The site on the sensor kinase SsrB from Myroides poses a mixed chemical problem: its helices and loops present greasy side chains alongside charges and exposed backbone, and a binder has to cover the former without stranding the latter. The binder here is a helical minibinder of 92 residues. All structures and binding outcomes below come from computational prediction, and none has been measured in the laboratory.

Target sequence: MVHIAILEEKELVRLGIKTIAEQVAQEEIVWYDLQTVQDIRMFLKKNSSGYVFFNPTTYQLLQQVDVIYELKNTYERSIWVMWLEELPEIWLKKMLHMKSVHGFNLLQQKDSLQEIKKGLTTVWRRENYIAACVQEVFNSYKTTAFKVDQILTNAEREILKEIATGKMTKEIAADRNISIHTVITHRKNIFKKLEVNSVHDATRYAIRAGIITVNDYYI

Starting binder: GEEEREFEIQDAIDSFQARMPLAIWKVHHKYMPGEELTPEQKDALSKLESKFTKRFAKILKKVPPEEFSKKMNEFVKQFEDTVEFYFEKLNQ

Each step is compared with the incumbent, the best design so far. Substitutions are always in the binder, whose first helix supplies most of the starting interface.

Step 1 changes serine 15 to threonine, arginine 19 to tryptophan and alanine 23 to leucine, all in the first helix. This is expected to reduce affinity sharply. In the incumbent, Ser15 hydrogen-bonds to the backbone of target Gly166, Arg19 lies against that glycine, and Ala23 has no steady partner. The variant cannot be placed reliably, so crowding near the glycine is only a guess.

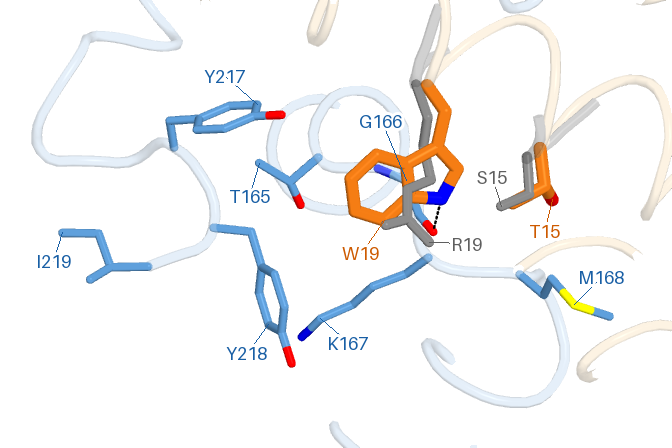
Arginine 19 to tryptophan and serine 15 to threonine near target Gly166, with old side chains gray, new ones orange and target residues blue. Only one of the repeated predictions is pictured each time, with dashes for its possible hydrogen bonds; the text goes by what most predictions agree on, which may be fewer bonds.

Step 2, aspartate 14 to threonine with leucine 22 to methionine, is expected to reduce affinity. Thr14 still touches target Val199 but, being uncharged, forfeits the salt bridge to Arg187, a plausible cause. Met22 exchanges target Thr165 for Tyr217.

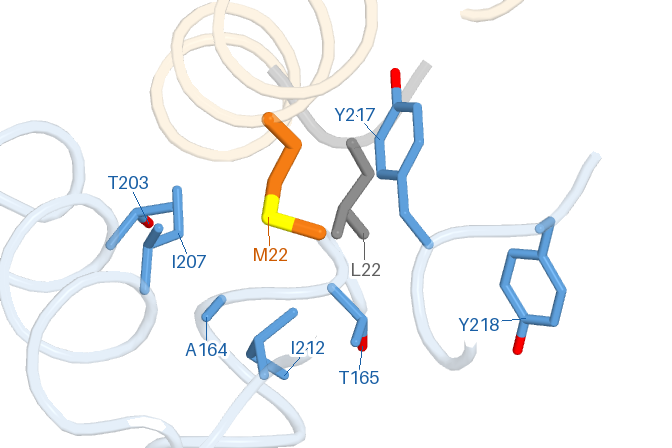
Leucine 22 to methionine among target Thr165, Ile207, Ile212 and Tyr217.

Step 3 takes arginine 19 to lysine and lysine 26 to leucine. Affinity is expected to rise, and both are kept. Lys19 retains the contact with target Gly166. Position 26 moves from target Tyr218 to Tyr217, which binder Trp25 now also reaches. An uncharged leucine may suit this aromatic surface better.

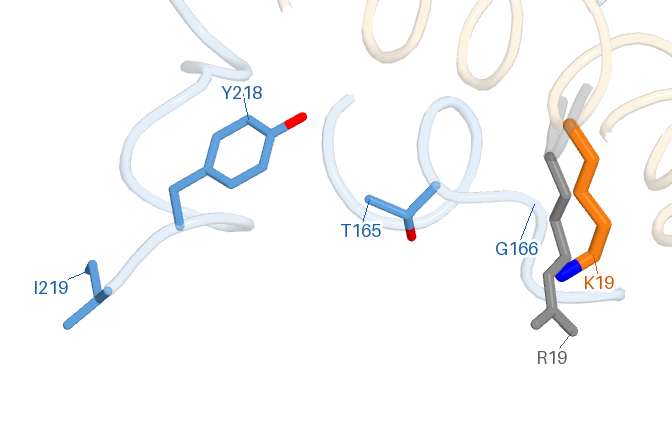
Arginine 19 to lysine beside target Thr165 and Gly166.

Step 4 combines phenylalanine 7 to tryptophan, leucine 22 to tyrosine and, in a loop, proline 33 to asparagine. A large drop in affinity is expected. Trp7 keeps the same partners, Tyr22 trades target Thr165 for Ile212, and Asn33 only grazes target Leu62, where proline rested. Binder Trp25 loses target Tyr217. These shifts do little to explain so large a loss.

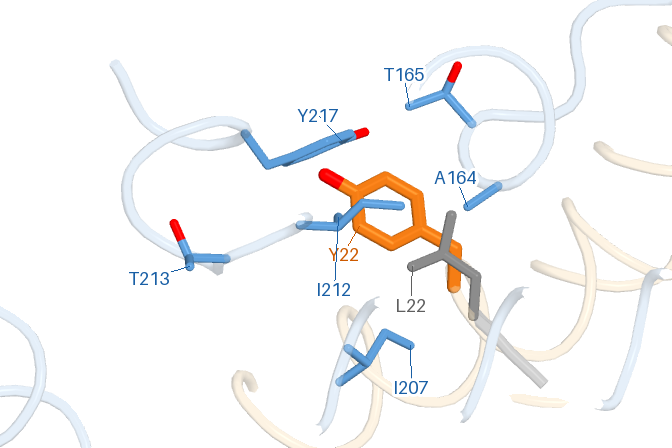
Leucine 22 to tyrosine near target Thr165, Ile212 and Tyr217.

In step 5, aspartate 11 to tyrosine and leucine 26 to methionine are expected to reduce affinity greatly. No trustworthy bound structure emerges. Asp11 had hydrogen-bonded to both the backbone and side chain of target Thr169, a job a bulky ring probably cannot take over.

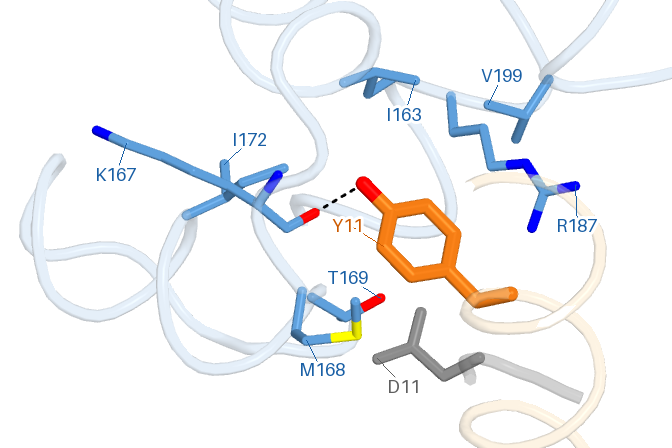
Aspartate 11 to tyrosine near target Met168 and Thr169.

Step 6 brings glutamate 8 to aspartate, proline 21 to leucine and, in the third helix, methionine 72 to isoleucine. The set is expected to enhance affinity and becomes the incumbent. Asp8, previously without a partner, forms a salt bridge with target Lys170. Leu21 adds target Arg204 to the His200 and Thr203 contacts, and leucine generally suits a helix better than proline. Ile72 stays against target Met168, while binder Glu80 gains a hydrogen bond to target Tyr217. A few other contacts lapse, and credit cannot be apportioned.

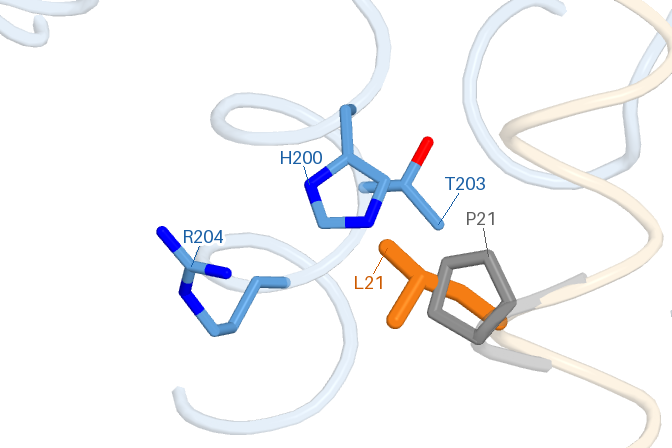
Proline 21 to leucine by target His200, Thr203 and Arg204, with the old binder overlaid on the new pose.

With leucine 21 to phenylalanine, leucine 26 to methionine and proline 33 to lysine, step 7 is expected to lower affinity. Phe21 additionally reaches target Ile207, but Met26 loses target Val214 and Lys33 finds no partner. The hydrogen bond from binder Glu49 to target His200 also disappears, perhaps displaced by the larger ring.

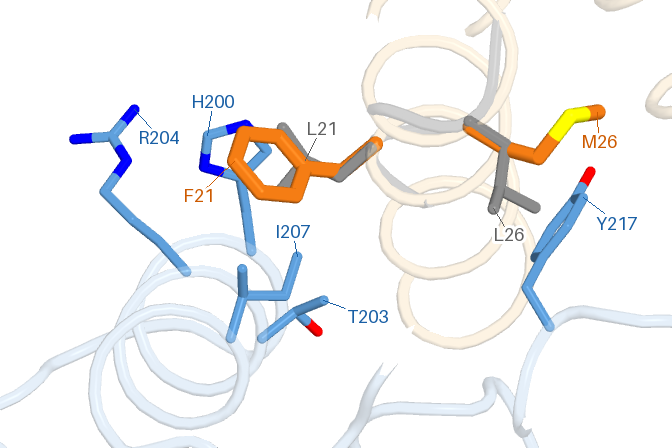
Leucine 21 to phenylalanine and leucine 26 to methionine near target His200, Ile207 and Tyr217, with the old binder overlaid.

Step 8, leucine 26 to isoleucine plus glutamate 36 to aspartate, leaves expected affinity about level and is not adopted. Ile26 covers target Val214 and Tyr217 as leucine did, and loop residue Asp36 merely brushes target Glu86. The salt bridge from binder Asp8 goes, suggesting it is dispensable.

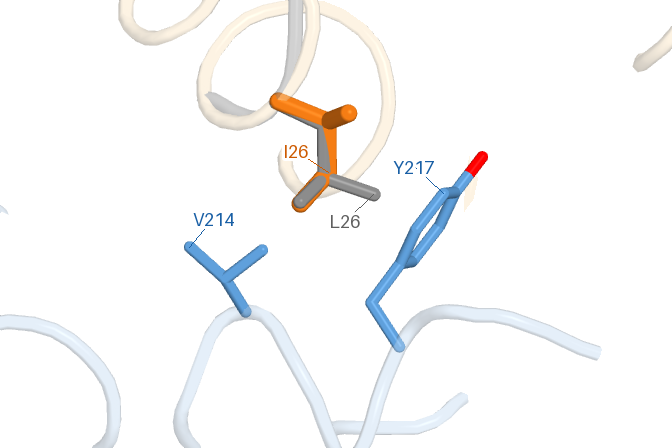
Leucine 26 to isoleucine beside target Val214 and Tyr217, with the old binder overlaid.

Step 9 changes alanine 12 to isoleucine and glutamate 35 to asparagine, and weaker binding is expected. Ile12 presses against target Met168, which alanine only skimmed, but binder Ile72 loses that methionine, so the two may compete. Binder Glu80 also loses its hydrogen bond. Loop position 35 has no steady contact either way.

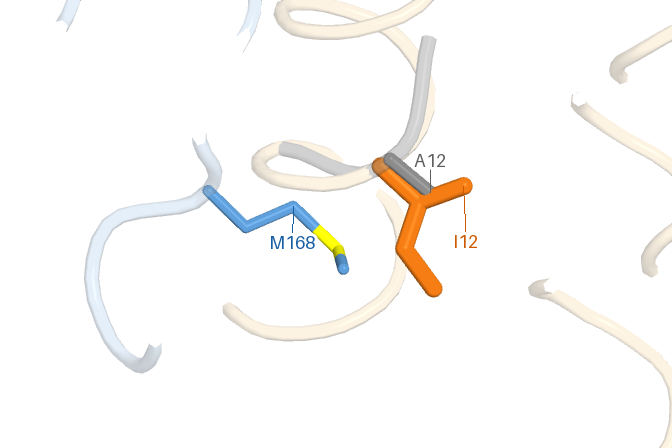
Alanine 12 to isoleucine next to target Met168.

Step 10 makes leucine 22 to asparagine, glycine 34 to glutamate and serine 69 to histidine. Expected affinity scarcely moves, and the incumbent stays. Asn22 gives up most of leucine's nonpolar contacts but hydrogen-bonds to the backbone of target Ala164. His69, in the third helix, settles against target Met168 and Glu171, while Glu34 engages nothing. The gains may offset the lost packing.

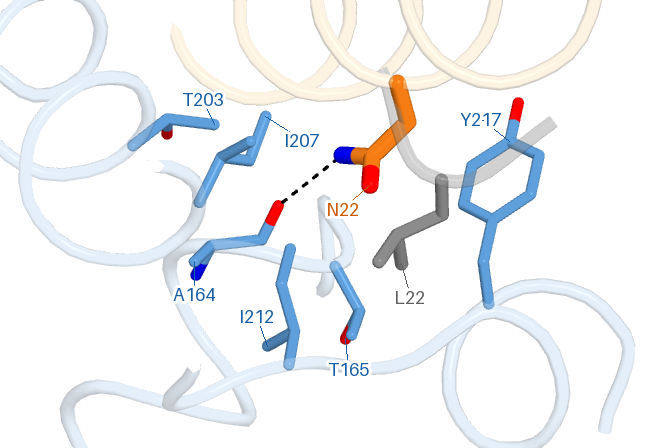
Leucine 22 to asparagine near target Ala164, Ile207 and Tyr217.

In step 11, leucine 26 to tyrosine and glutamate 80 to histidine are expected to enhance affinity, and both carry forward. Tyr26 keeps target Val214 and Tyr217. His80, in the third helix, preserves the hydrogen bond to Tyr217 while also lying against it and target Ile219. Binder Ala23 and His29 join this patch, so fuller enclosure of the target's tyrosine is a likely reason.

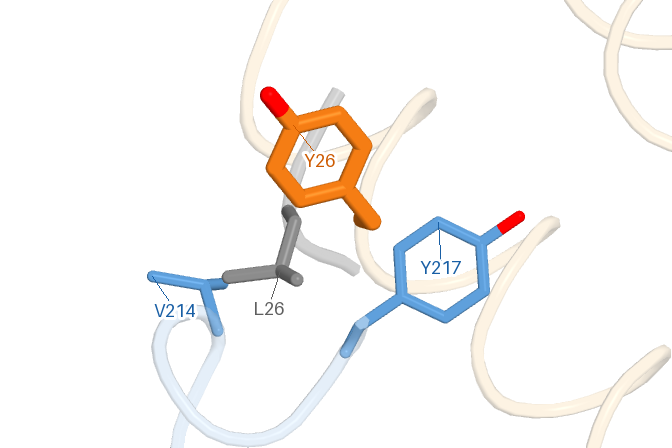
Leucine 26 to tyrosine beside target Val214 and Tyr217.

Step 12 tries aspartate 14 to lysine, leucine 22 to isoleucine and histidine 80 to phenylalanine. Expected affinity falls steeply. Lys14 puts a positive charge beside target Arg187, replacing attraction with repulsion. Ile22 gains target Thr203 but loses Ile207 and Ile212, and Phe80 keeps its packing but cannot hydrogen-bond to target Tyr217. Any of these could contribute.

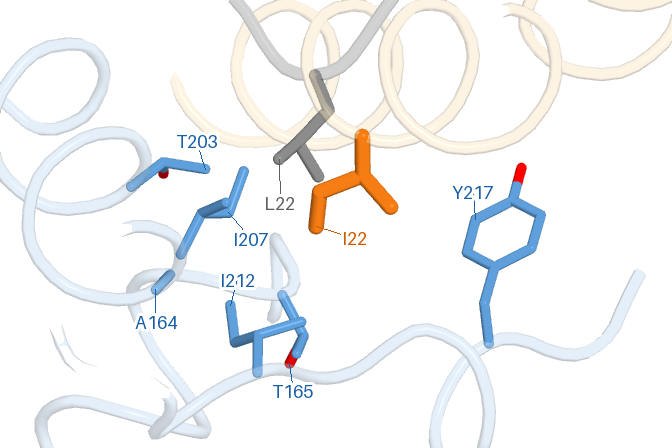
Leucine 22 to isoleucine among target Thr203, Ile207 and Ile212.

Step 13 pairs aspartate 11 to tyrosine with alanine 12 to isoleucine, for a large expected reduction in affinity. Tyr11 abandons the hydrogen bonds to target Thr169 and lies against Arg187 and Val199, while Ile12 meets Met168. Binder Asp14 loses its salt bridge and Phe7 loses contacts too, suggesting that the ring disrupts the whole polar cluster.

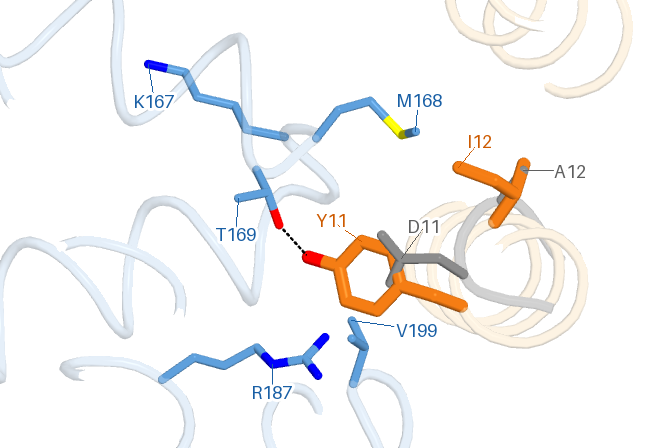
Aspartate 11 to tyrosine and alanine 12 to isoleucine near target Met168, Thr169 and Arg187, with the old binder overlaid.

Alanine 12 to leucine and tyrosine 26 to glutamate, in step 14, are expected to reduce affinity severely. Leu12 contacts target Met168, but Glu26 loses Val214 and hardly reaches Tyr217. Binder Ala23 and His29 also leave that patch. A carboxylate is probably a poor cover for such nonpolar surface.

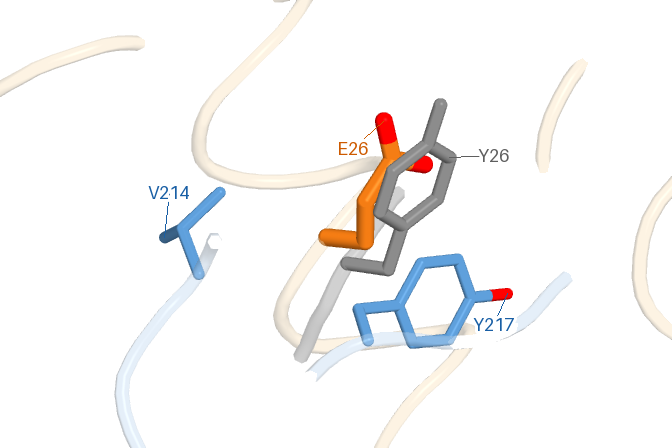
Tyrosine 26 to glutamate beside target Val214 and Tyr217.

Step 15 joins alanine 12 to phenylalanine, tyrosine 26 to serine and glycine 34 to histidine. Affinity is expected to decline. Phe12 meets target Met168 and binder Ile72 again loses it. Ser26 still touches target Tyr217 but seems too short for Val214. His34 reaches target Thr57, leaving the loop around Pro88 that glycine grazed.

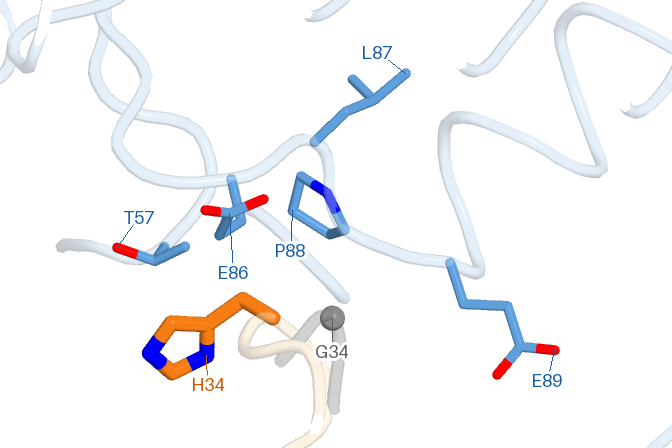
Glycine 34 to histidine near target Thr57, Glu86 and Pro88.

For step 16, alanine 18 to valine with tyrosine 31 to lysine, no appreciable change in affinity is expected, and neither is kept. Val18 adds target Ala164, Gly166 and Val199 to its Thr203 contact. Possibly offsetting this, binder Leu22 loses target Ile207 and Ile212, and binder Glu49 loses its hydrogen bond. Position 31 stays out of contact.

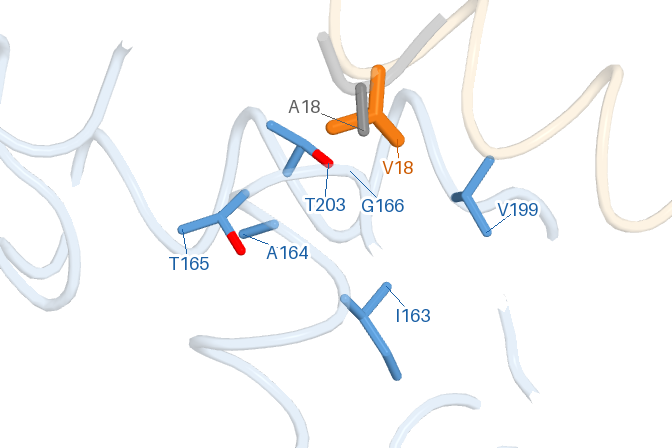
Alanine 18 to valine among target Ala164, Gly166, Val199 and Thr203.

The best design is the incumbent from step 11, carrying Asp8, Lys19, Leu21, Tyr26, Ile72 and His80. Its interface is modelled with confidence, and its expected affinity is far above that of the starting binder.

Final binder: GEEEREFDIQDAIDSFQAKMLLAIWYVHHKYMPGEELTPEQKDALSKLESKFTKRFAKILKKVPPEEFSKKINEFVKQFHDTVEFYFEKLNQ

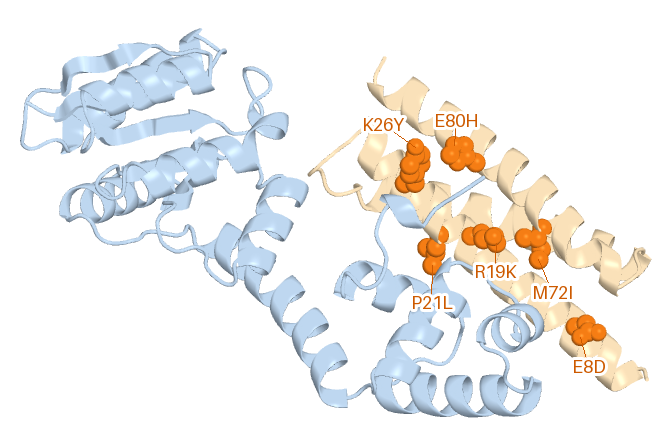
The final complex, with the target pale blue, the binder pale orange and side chains that differ from the start as orange spheres.

The predictions favor a polar anchor next to a nonpolar patch. The anchor is binder Asp11 bonding to target Thr169, Asp14 pairing with target Arg187, and Ser15 meeting the backbone of target Gly166. Target Ile207, Ile212, Val214 and Tyr217 form the patch, covered by binder Leu22, Trp25 and Tyr26, with His80 offering Tyr217 both a ring and a hydrogen bond. Leucine suits binder position 21, over target His200 and Thr203, while position 22 tolerates asparagine in one combination.

The predictions disfavor tyrosine at binder position 11, a neutral or positive residue at 14, and small polar or acidic residues at 26. Enlarging Ala12 also accompanies a loss whenever tried, despite closer contact with target Met168. Since every step bundles substitutions, these preferences remain inferences.